# Nanobody variants against MJ0978

The target is the uncharacterized protein MJ0978 from Methanocaldococcus jannaschii.

Target sequence: MGEIILNIRELNLKGEVYRVVNGYAKVKFEEFGVAENMIKYKFISPWIALNEKNYLEYKELDEDGKKELLEKILVGNILSMSKYLDYTVEEKLKAGLLEYEDFVVKYKGNKFIGFWGEFLVNFNIPNYLGIGRKVSKGFGSVIRVEE

Starting nanobody: EVQLVESGGGLVQPGGSLRLSCAASGRTFSRYILAWYRQAPGKGRELVAGIEVLDITVYADSVKGRFTISRDNAKNTLYLQMNSLRPEDTAVYYCAAGFGGPEALLEGDEDNFQYWGQGTLVTVSS

Predicted structure:
Amino acid sequence: MGEIILNIRELNLKGEVYRVVNGYAKVKFEEFGVAENMIKYKFISPWIALNEKNYLEYKELDEDGKKELLEKILVGNILSMSKYLDYTVEEKLKAGLLEYEDFVVKYKGNKFIGFWGEFLVNFNIPNYLGIGRKVSKGFGSVIRVEE
Amino acid sequence: EVQLVESGGGLVQPGGSLRLSCAASGRTFSRYILAWYRQAPGKGRELVAGIEVLDITVYADSVKGRFTISRDNAKNTLYLQMNSLRPEDTAVYYCAAGFGGPEALLEGDEDNFQYWGQGTLVTVSS
């Protein structure tokens, strides 16, 4: 169990990312990268989407504007993750937030706005991989939702 | 946000069993990684067992096969079943909740847990 999880963290990520959850492996391994169809995901740890610059903008927007801003940030987070993994995104990404909510997250004495919810994107994301800020601490982790 | 309260500690003879409970206030218990830590007199606090959002569990080598962590999200309660207790299991046991993925449990770093209970004393002695 632990070796498999550690091996996933140590894998070379040149376009392929593997995650195995022993004893709970109903989750298929997926390639990393652009997908032909929209795929549904949910956050299983808080998504830290906002930084100091866009936090004030977010608070001033109405609900439609907040949704649009977060969808733009989501695409940006996937592009940043892809760049970190040395994967070139050659097609337009489209993202849609479904059910989501914000809340205050406390971490090491600091407060952040975190997000939970579900989203669609035309991109394969391996289960447990994180997007957004503080991913090295386990924030922003997602899993694919069976349709 | 979340408050944690442990119960079930006490005095038990070697070879005995105890079941610890940790009750949480709040409705997001299923969104936390959860752990039991313990601190023996004069020692640092150490991870005993942990459980993450998808119910993957980890255990310290010293308790494997003897202790079982579980949770009931409907009751917002975390459990630790302790069997075959030994004098070296004597400690204050703490319930902890935090955010993160499975990596946070494997590291065992206390800084991954933002909410802690007050602790419950377990004494294993003749």
């Amino acid at each position: 169990m632990g070796e498999i999880i550690l091996n996933i963290r140590e894998l070379n990520l040149k376009g392929e990312v593997y995650r195995v959850v022993n004893g709970y492996a109903k989750v298929k391994f997926e390639e990393f990268g652009v997908a032909e169809n929209m795929i549904k995901y949910k956050f299983i740890s808080p998504w830290i989407a906002l930084n100091e610059k866009n936090y004030l903008e977010y608070k001033e927007l109405d609900e439609d504007g907040k949704k649009e801003l977060l969808e733009k940030i989501l695409v940006g987070n996937i592009l940043s993750m892809s760049k970190y993994l040395d994967y070139t995104v050659e097609e337009k990404l489209k993202a849609g937030l479904l059910e989501y909510e914000d809340f205050v997250v406390k971490y090491k004495g600091n407060k952040f706005i975190g997000f939970w919810g579900e989203f669609l994107v035309n991109f394969n994301i391996p289960n447990y991989l994180g997007i957004g800020r503080k991913v090295s601490k386990g924030f922003g982790s997602v899993i694919r939702v069976e349709e | 946000e979340v408050q944690l309260v442990e119960s079930g500690g006490g005095l038990v003879q070697p070879g005995g069993s105890l079941r610890l409970s940790c009750a949480a206030s709040g409705r997001t218990f299923s969104r936390y990684i959860l752990a039991w830590y313990r601190q023996a007199p004069g020692k640092g606090r150490e991870l005993v067992a942990g459980i993450e959002v998808l119910d993957i569990t980890v255990y310290a080598d010293s308790v494997k096969g003897r202790f079982t962590i579980s949770r009931d999200n409907a009751k917002n309660t975390l459990y630790l079943q302790m069997n075959s207790l030994r004098p070296e299991d004597t400690a204050v046991y703490y319930c902890a909740a935090g955010f993160g993925g499975p990596e946070a449990l494997l590291e065992g770093d206390e800084d991954n847990f933002q909410y802690w209970g007050q602790g419950t004393l377990v004494t294993v002695s003749s």

Nothing here is measured in an assay: the structures and all effects on binding are a model's predictions.

## The CDR2 and CDR3 loops

Is V53S good or bad for binding? Bad, the model predicts, so the starting nanobody remains the baseline, the best design so far and the one each step builds on. The binder's V53, in CDR2, only grazes target I44, and with serine there the model finds no reliable pose. A nonpolar side chain may suit this spot better than a hydroxyl, though so light a contact hardly explains the loss.

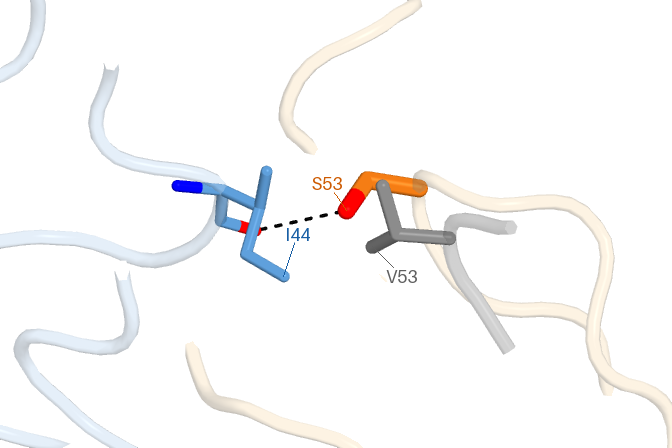
V53S beside target I44, with the old side chain in gray, the new one in orange and the target in blue. Dashes in these pictures mark polar contacts in a single prediction; some don't hold up in repeat predictions, and the text doesn't count them.

What does E103D do to the binder's affinity for the target? Nothing meaningful: predicted affinity holds steady, and the baseline keeps E103. This CDR3 glutamate rests against target R9. Aspartate offers the same charge on a shorter side chain, but the variant's pose is too uncertain to say what it touches.

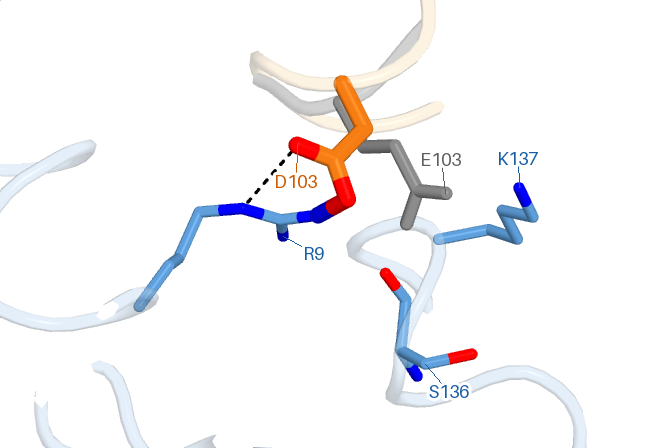
E103D, with the old binder laid onto the new pose, near target R9, S136 and K137.

Does Q114D make the binder–target association less stable? No, the modelled association becomes far more stable, and the mutation enters the baseline. In CDR3, Q114 lies against target K106 and Y107. Aspartate keeps both contacts and adds hydrogen bonds to the backbone of target K108 and G109.

A short carboxylate is a good acceptor for a loop's backbone NH groups, and the nearby lysines probably favor its charge. The pose also shifts, so some of the gain may arise elsewhere: binder R27 forms a salt bridge with target E101, while binder R31 and I56 reach target F103 and I4, respectively.

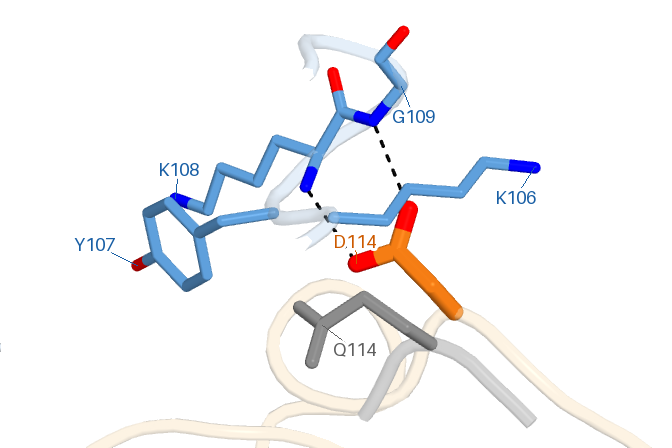
Q114D with target K106, Y107, K108 and G109.

## The middle of CDR3 and neighboring CDR2

What happens to binding in the G101P variant? It is predicted to go down slightly, so glycine stays. Binder G101 makes a backbone-to-backbone hydrogen bond with target G138. Proline trades that bond for packing against target Y107, K137 and G138, and its rigid ring and missing NH may be what costs it. The binder also moves: CDR2 gains contacts with target R19 and V21, including a salt bridge to R19, but gives up those with I44, Y128 and I4.

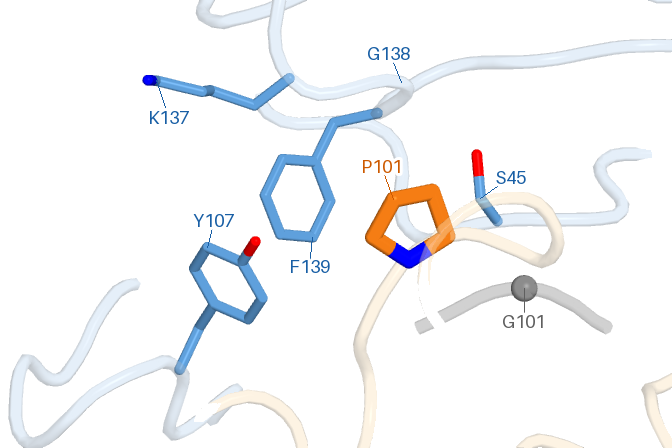
G101P among target S45, Y107, K137, G138 and F139.

What is the verdict on A104I? Slightly beneficial in the prediction, and it is carried forward. Binder A104 has no consistent partner, whereas isoleucine brushes target K137. Around it, binder E107 gains a salt bridge with that lysine, and binder G101 switches its backbone hydrogen bond from target G138 to K137. The benefit may owe more to CDR3 settling around the lysine than to the isoleucine's own contact.

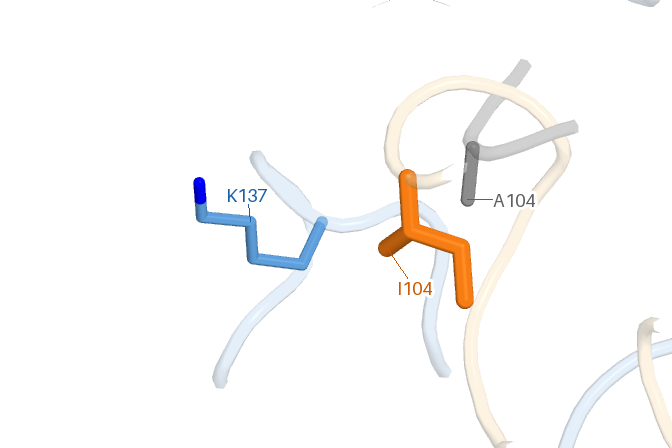
A104I beside target K137.

Does E52D disrupt the binder's association with the target? No, the computed association is essentially unaffected, and the baseline is unchanged. E52 in CDR2 makes no lasting contact, and aspartate only just reaches target I4. Binder I56, P102 and E103 pick up contacts with target K14, I4 and L6, respectively, to no clear advantage.

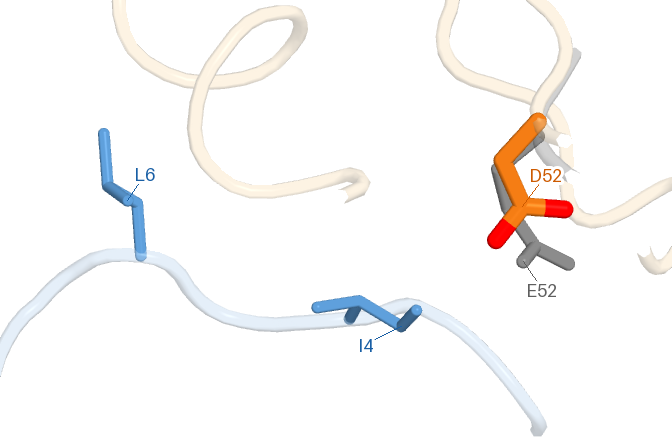
E52D near target I4 and L6.

Is P102L good or bad for binding? Good, according to the model, and the baseline now carries P102L/A104I/Q114D. The binder's proline sits against target L6, while leucine makes only glancing contact with target R9. The pose shifts, bringing binder I56 onto target Y128 and binder E107 into packing contact with target K137. Leucine's own contact explains little, so removing the proline may instead let CDR3 adopt a better-fitting shape.

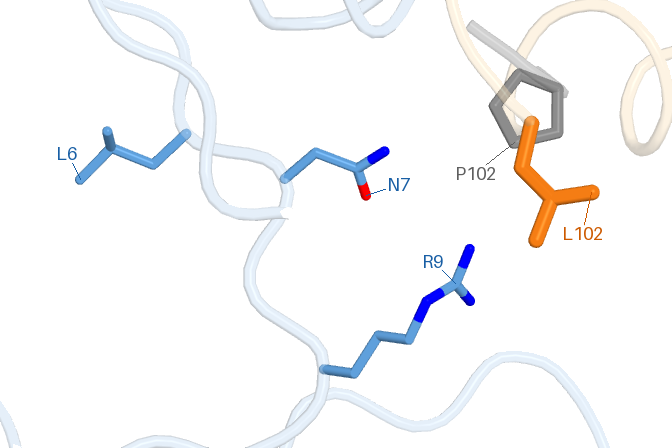
P102L with target L6, N7 and R9.

## CDR3, CDR1 and the target surface they face

What does D114E do to affinity? It lowers the predicted affinity, and aspartate is retained. Both binder residues lie against target K106, Y107 and K108 and hydrogen-bond to the backbone of K108 and G109, so the direct contacts do not explain the drop. Elsewhere, binder Y115 loses target K106, while CDR2 gains contacts with target V21 and N22. Perhaps the extra methylene makes the same bonds possible only with a poorer fit around them.

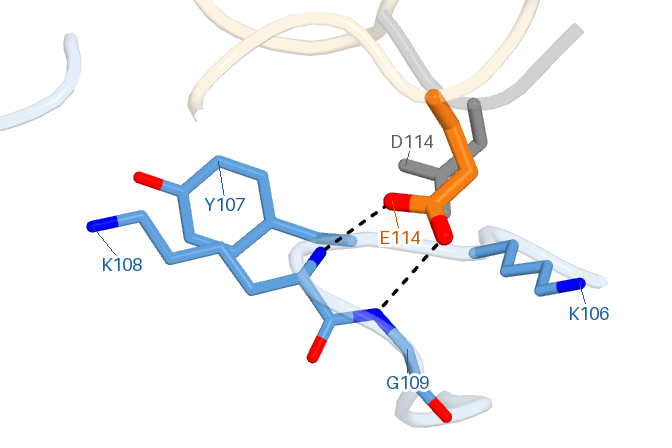
D114E alongside target K106, Y107, K108 and G109.

Does R31Y make the association less stable? Yes, it is expected to become less stable, so the baseline keeps arginine. In CDR1, R31 forms a salt bridge with target E101 and leans on the rings of target F103 and W116. Tyrosine still touches all three, but offers E101 a neutral hydrogen bond in place of the charge pair, a likely reason for the loss. Binder L54 and I56 also leave target Y128, and new contacts, including a salt bridge from binder E103 to target R19, do not compensate.

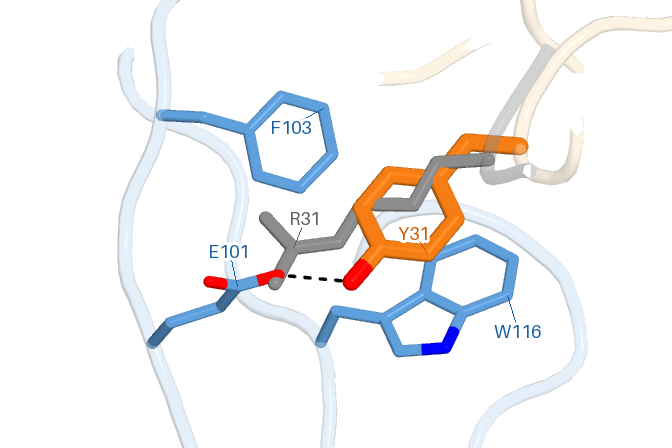
R31Y with target E101, F103 and W116.

What happens to binding in the E103G variant? It goes down in the model, and the mutation is dropped. In the current baseline, binder E103 rests on target K137. Glycine has no stable contact, and binder I104 and E107 lose their packing on that lysine too, although CDR1 and CDR2 gain contacts elsewhere. Since aspartate is tolerated in the starting design, the trouble may be the loss of an acidic side chain or the flexibility that glycine adds.

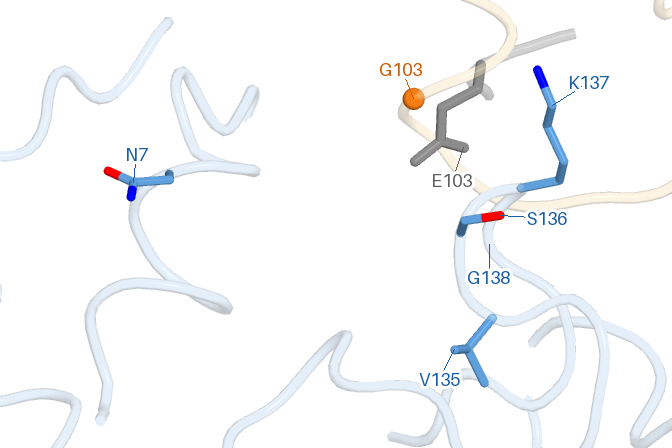
E103G near target N7, V135, S136, K137 and G138.

What is the verdict on R31F? Strongly detrimental to predicted binding, so R31 stays. Of the arginine's target partners, phenylalanine keeps only W116, losing both F103 and the salt bridge to E101. Binder R27 takes over those contacts without rescuing the design, and binder V53 parts from target W116. Phenylalanine lacks tyrosine's hydroxyl and has nothing polar to offer the target's glutamate, which may explain the steeper fall.

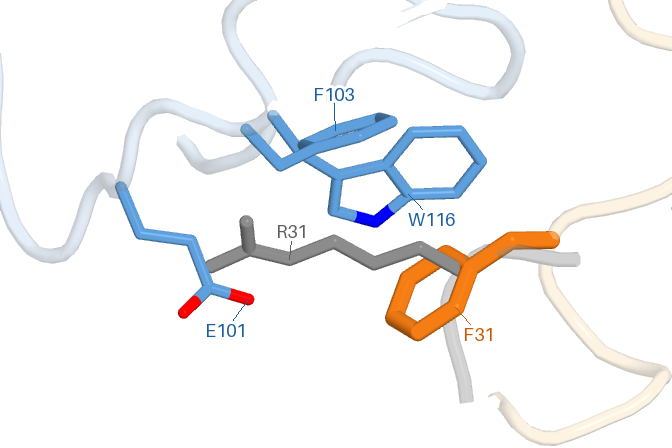
R31F beside target E101, F103 and W116.

Does F99M disrupt the association? Yes, the modelled association weakens, and the baseline keeps phenylalanine. F99 in CDR3 covers a hydrophobic patch made of target P46, F103, V105 and F139. Methionine reaches only F103 and V105, suggesting that a slim, flexible chain cannot fill the space of a broad ring. Binder R31, V53 and D114 also lose some packing, while binder E52 gains a hydrogen bond to target Y128.

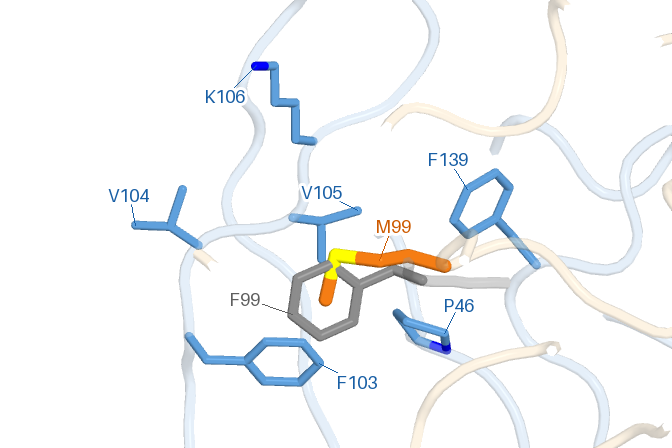
F99M among target P46, F103, V104, V105, K106 and F139.

## The target's loops and aromatic side chains

Is G101Q good or bad for binding? Neither, by prediction, so this step leaves the baseline alone. Glutamine preserves the binder's backbone hydrogen bond with target K137, adds a hydrogen bond to the backbone of target I44, and nestles against I44, Y128 and G138. Meanwhile, binder L54 loses target Y128, which may offset the gains. Taken with the proline variant, this suggests that the position accepts a side chain if its backbone bond survives.

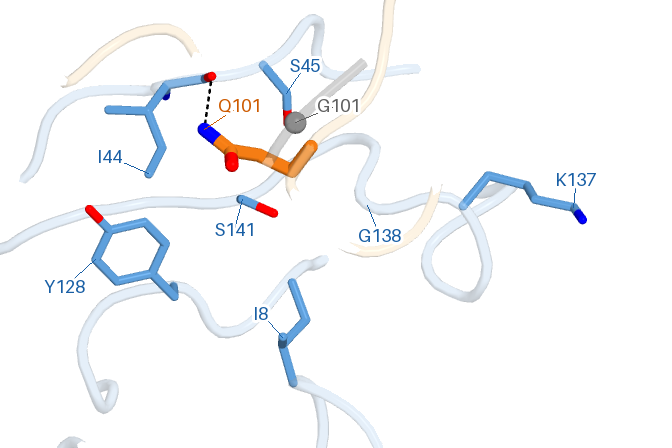
G101Q with target residues including I44, Y128, K137 and G138.

What does D114N do to affinity? It lowers the computed affinity sharply, and D114 remains. The binder's aspartate bonds to the backbone of target K108 and G109. Asparagine bonds instead to the backbone of target V104 and K106, and keeps only K106 as a packing partner. The pose shifts, pulling binder R31, V53 and I56 off target F103, W116 and Y128, respectively, as new contacts form around target N22 to Y24.

The two side chains are nearly the same size, which points to chemistry as the cause. The amide removes the negative charge and replaces an accepting oxygen with a hydrogen-bond donor.

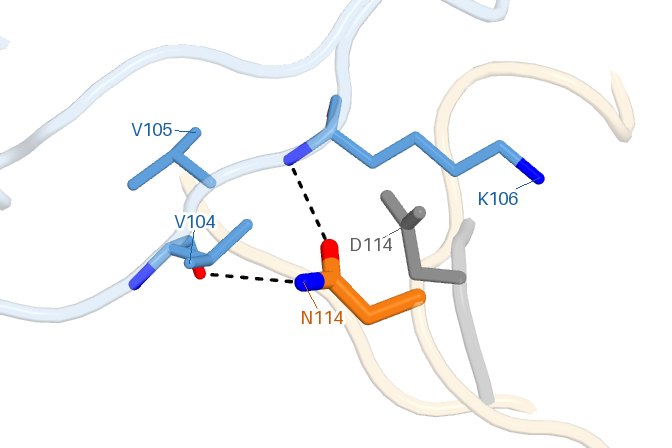
D114N, with the old binder laid onto the new pose, beside target V104, V105 and K106.

Does R31I make the association less stable? Yes, predicted stability falls, and the mutation is not kept. Isoleucine touches target W116 but loses the arginine's contact with target F103 and its salt bridge to E101. Binder V53 and I56 also lose target W116 and Y128. New salt bridges, from binder R27 to target E101 and from binder E103 to target R9, do not make up the difference. Hydrophobic contact alone again seems insufficient here, though the contacts do not show why isoleucine costs less than phenylalanine.

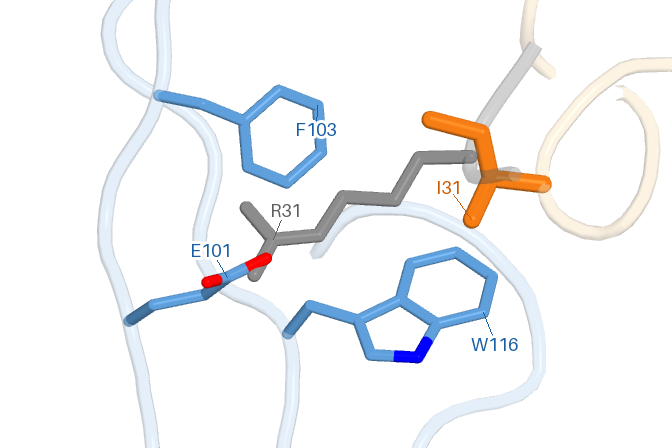
R31I with target E101, F103 and W116.

## The whole interface

The best design overall is P102L/A104I/Q114D. It is predicted to bind far better than the starting nanobody, and its interface is modelled with confidence.

Final sequence: EVQLVESGGGLVQPGGSLRLSCAASGRTFSRYILAWYRQAPGKGRELVAGIEVLDITVYADSVKGRFTISRDNAKNTLYLQMNSLRPEDTAVYYCAAGFGGLEILLEGDEDNFDYWGQGTLVTVSS

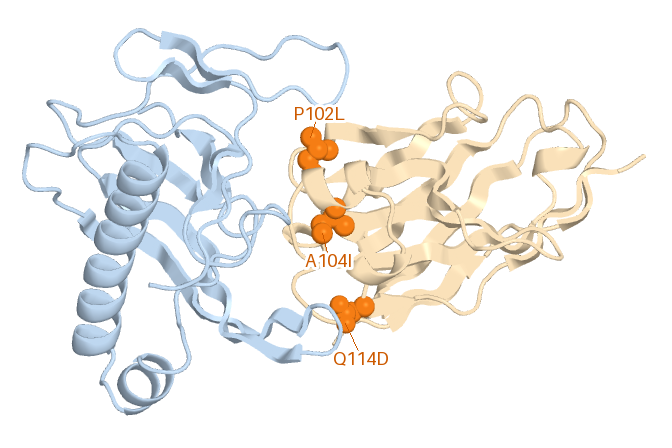
The final complex, with the target in pale blue, the binder in pale orange and the side chains that differ from the start as orange spheres.

What does this target want from a binder? The predictions favor aspartate at binder position 114, where a short, negative side chain meets the backbone of target K108 and G109. They favor arginine at 31, which pairs with target E101 while lying against F103 and W116, and phenylalanine at 99, spanning the hydrophobic patch of target P46, F103, V105 and F139.

Around target K137, the favored arrangement combines a backbone hydrogen bond from binder position 101, acidic residues at 103 and 107, and isoleucine at 104, with leucine preferred to proline at 102. In CDR2, the nonpolar V53, L54 and I56 together cover target I44, W116 and Y128.

The predictions argue against a neutral amide or a longer acid at binder position 114, uncharged aromatic or aliphatic replacements at 31, methionine at 99, serine at 53, glycine at 103 and, more mildly, proline at 101. Scattered new contacts elsewhere are not expected to repay the loss of a well-matched side chain at 31, 99 or 114.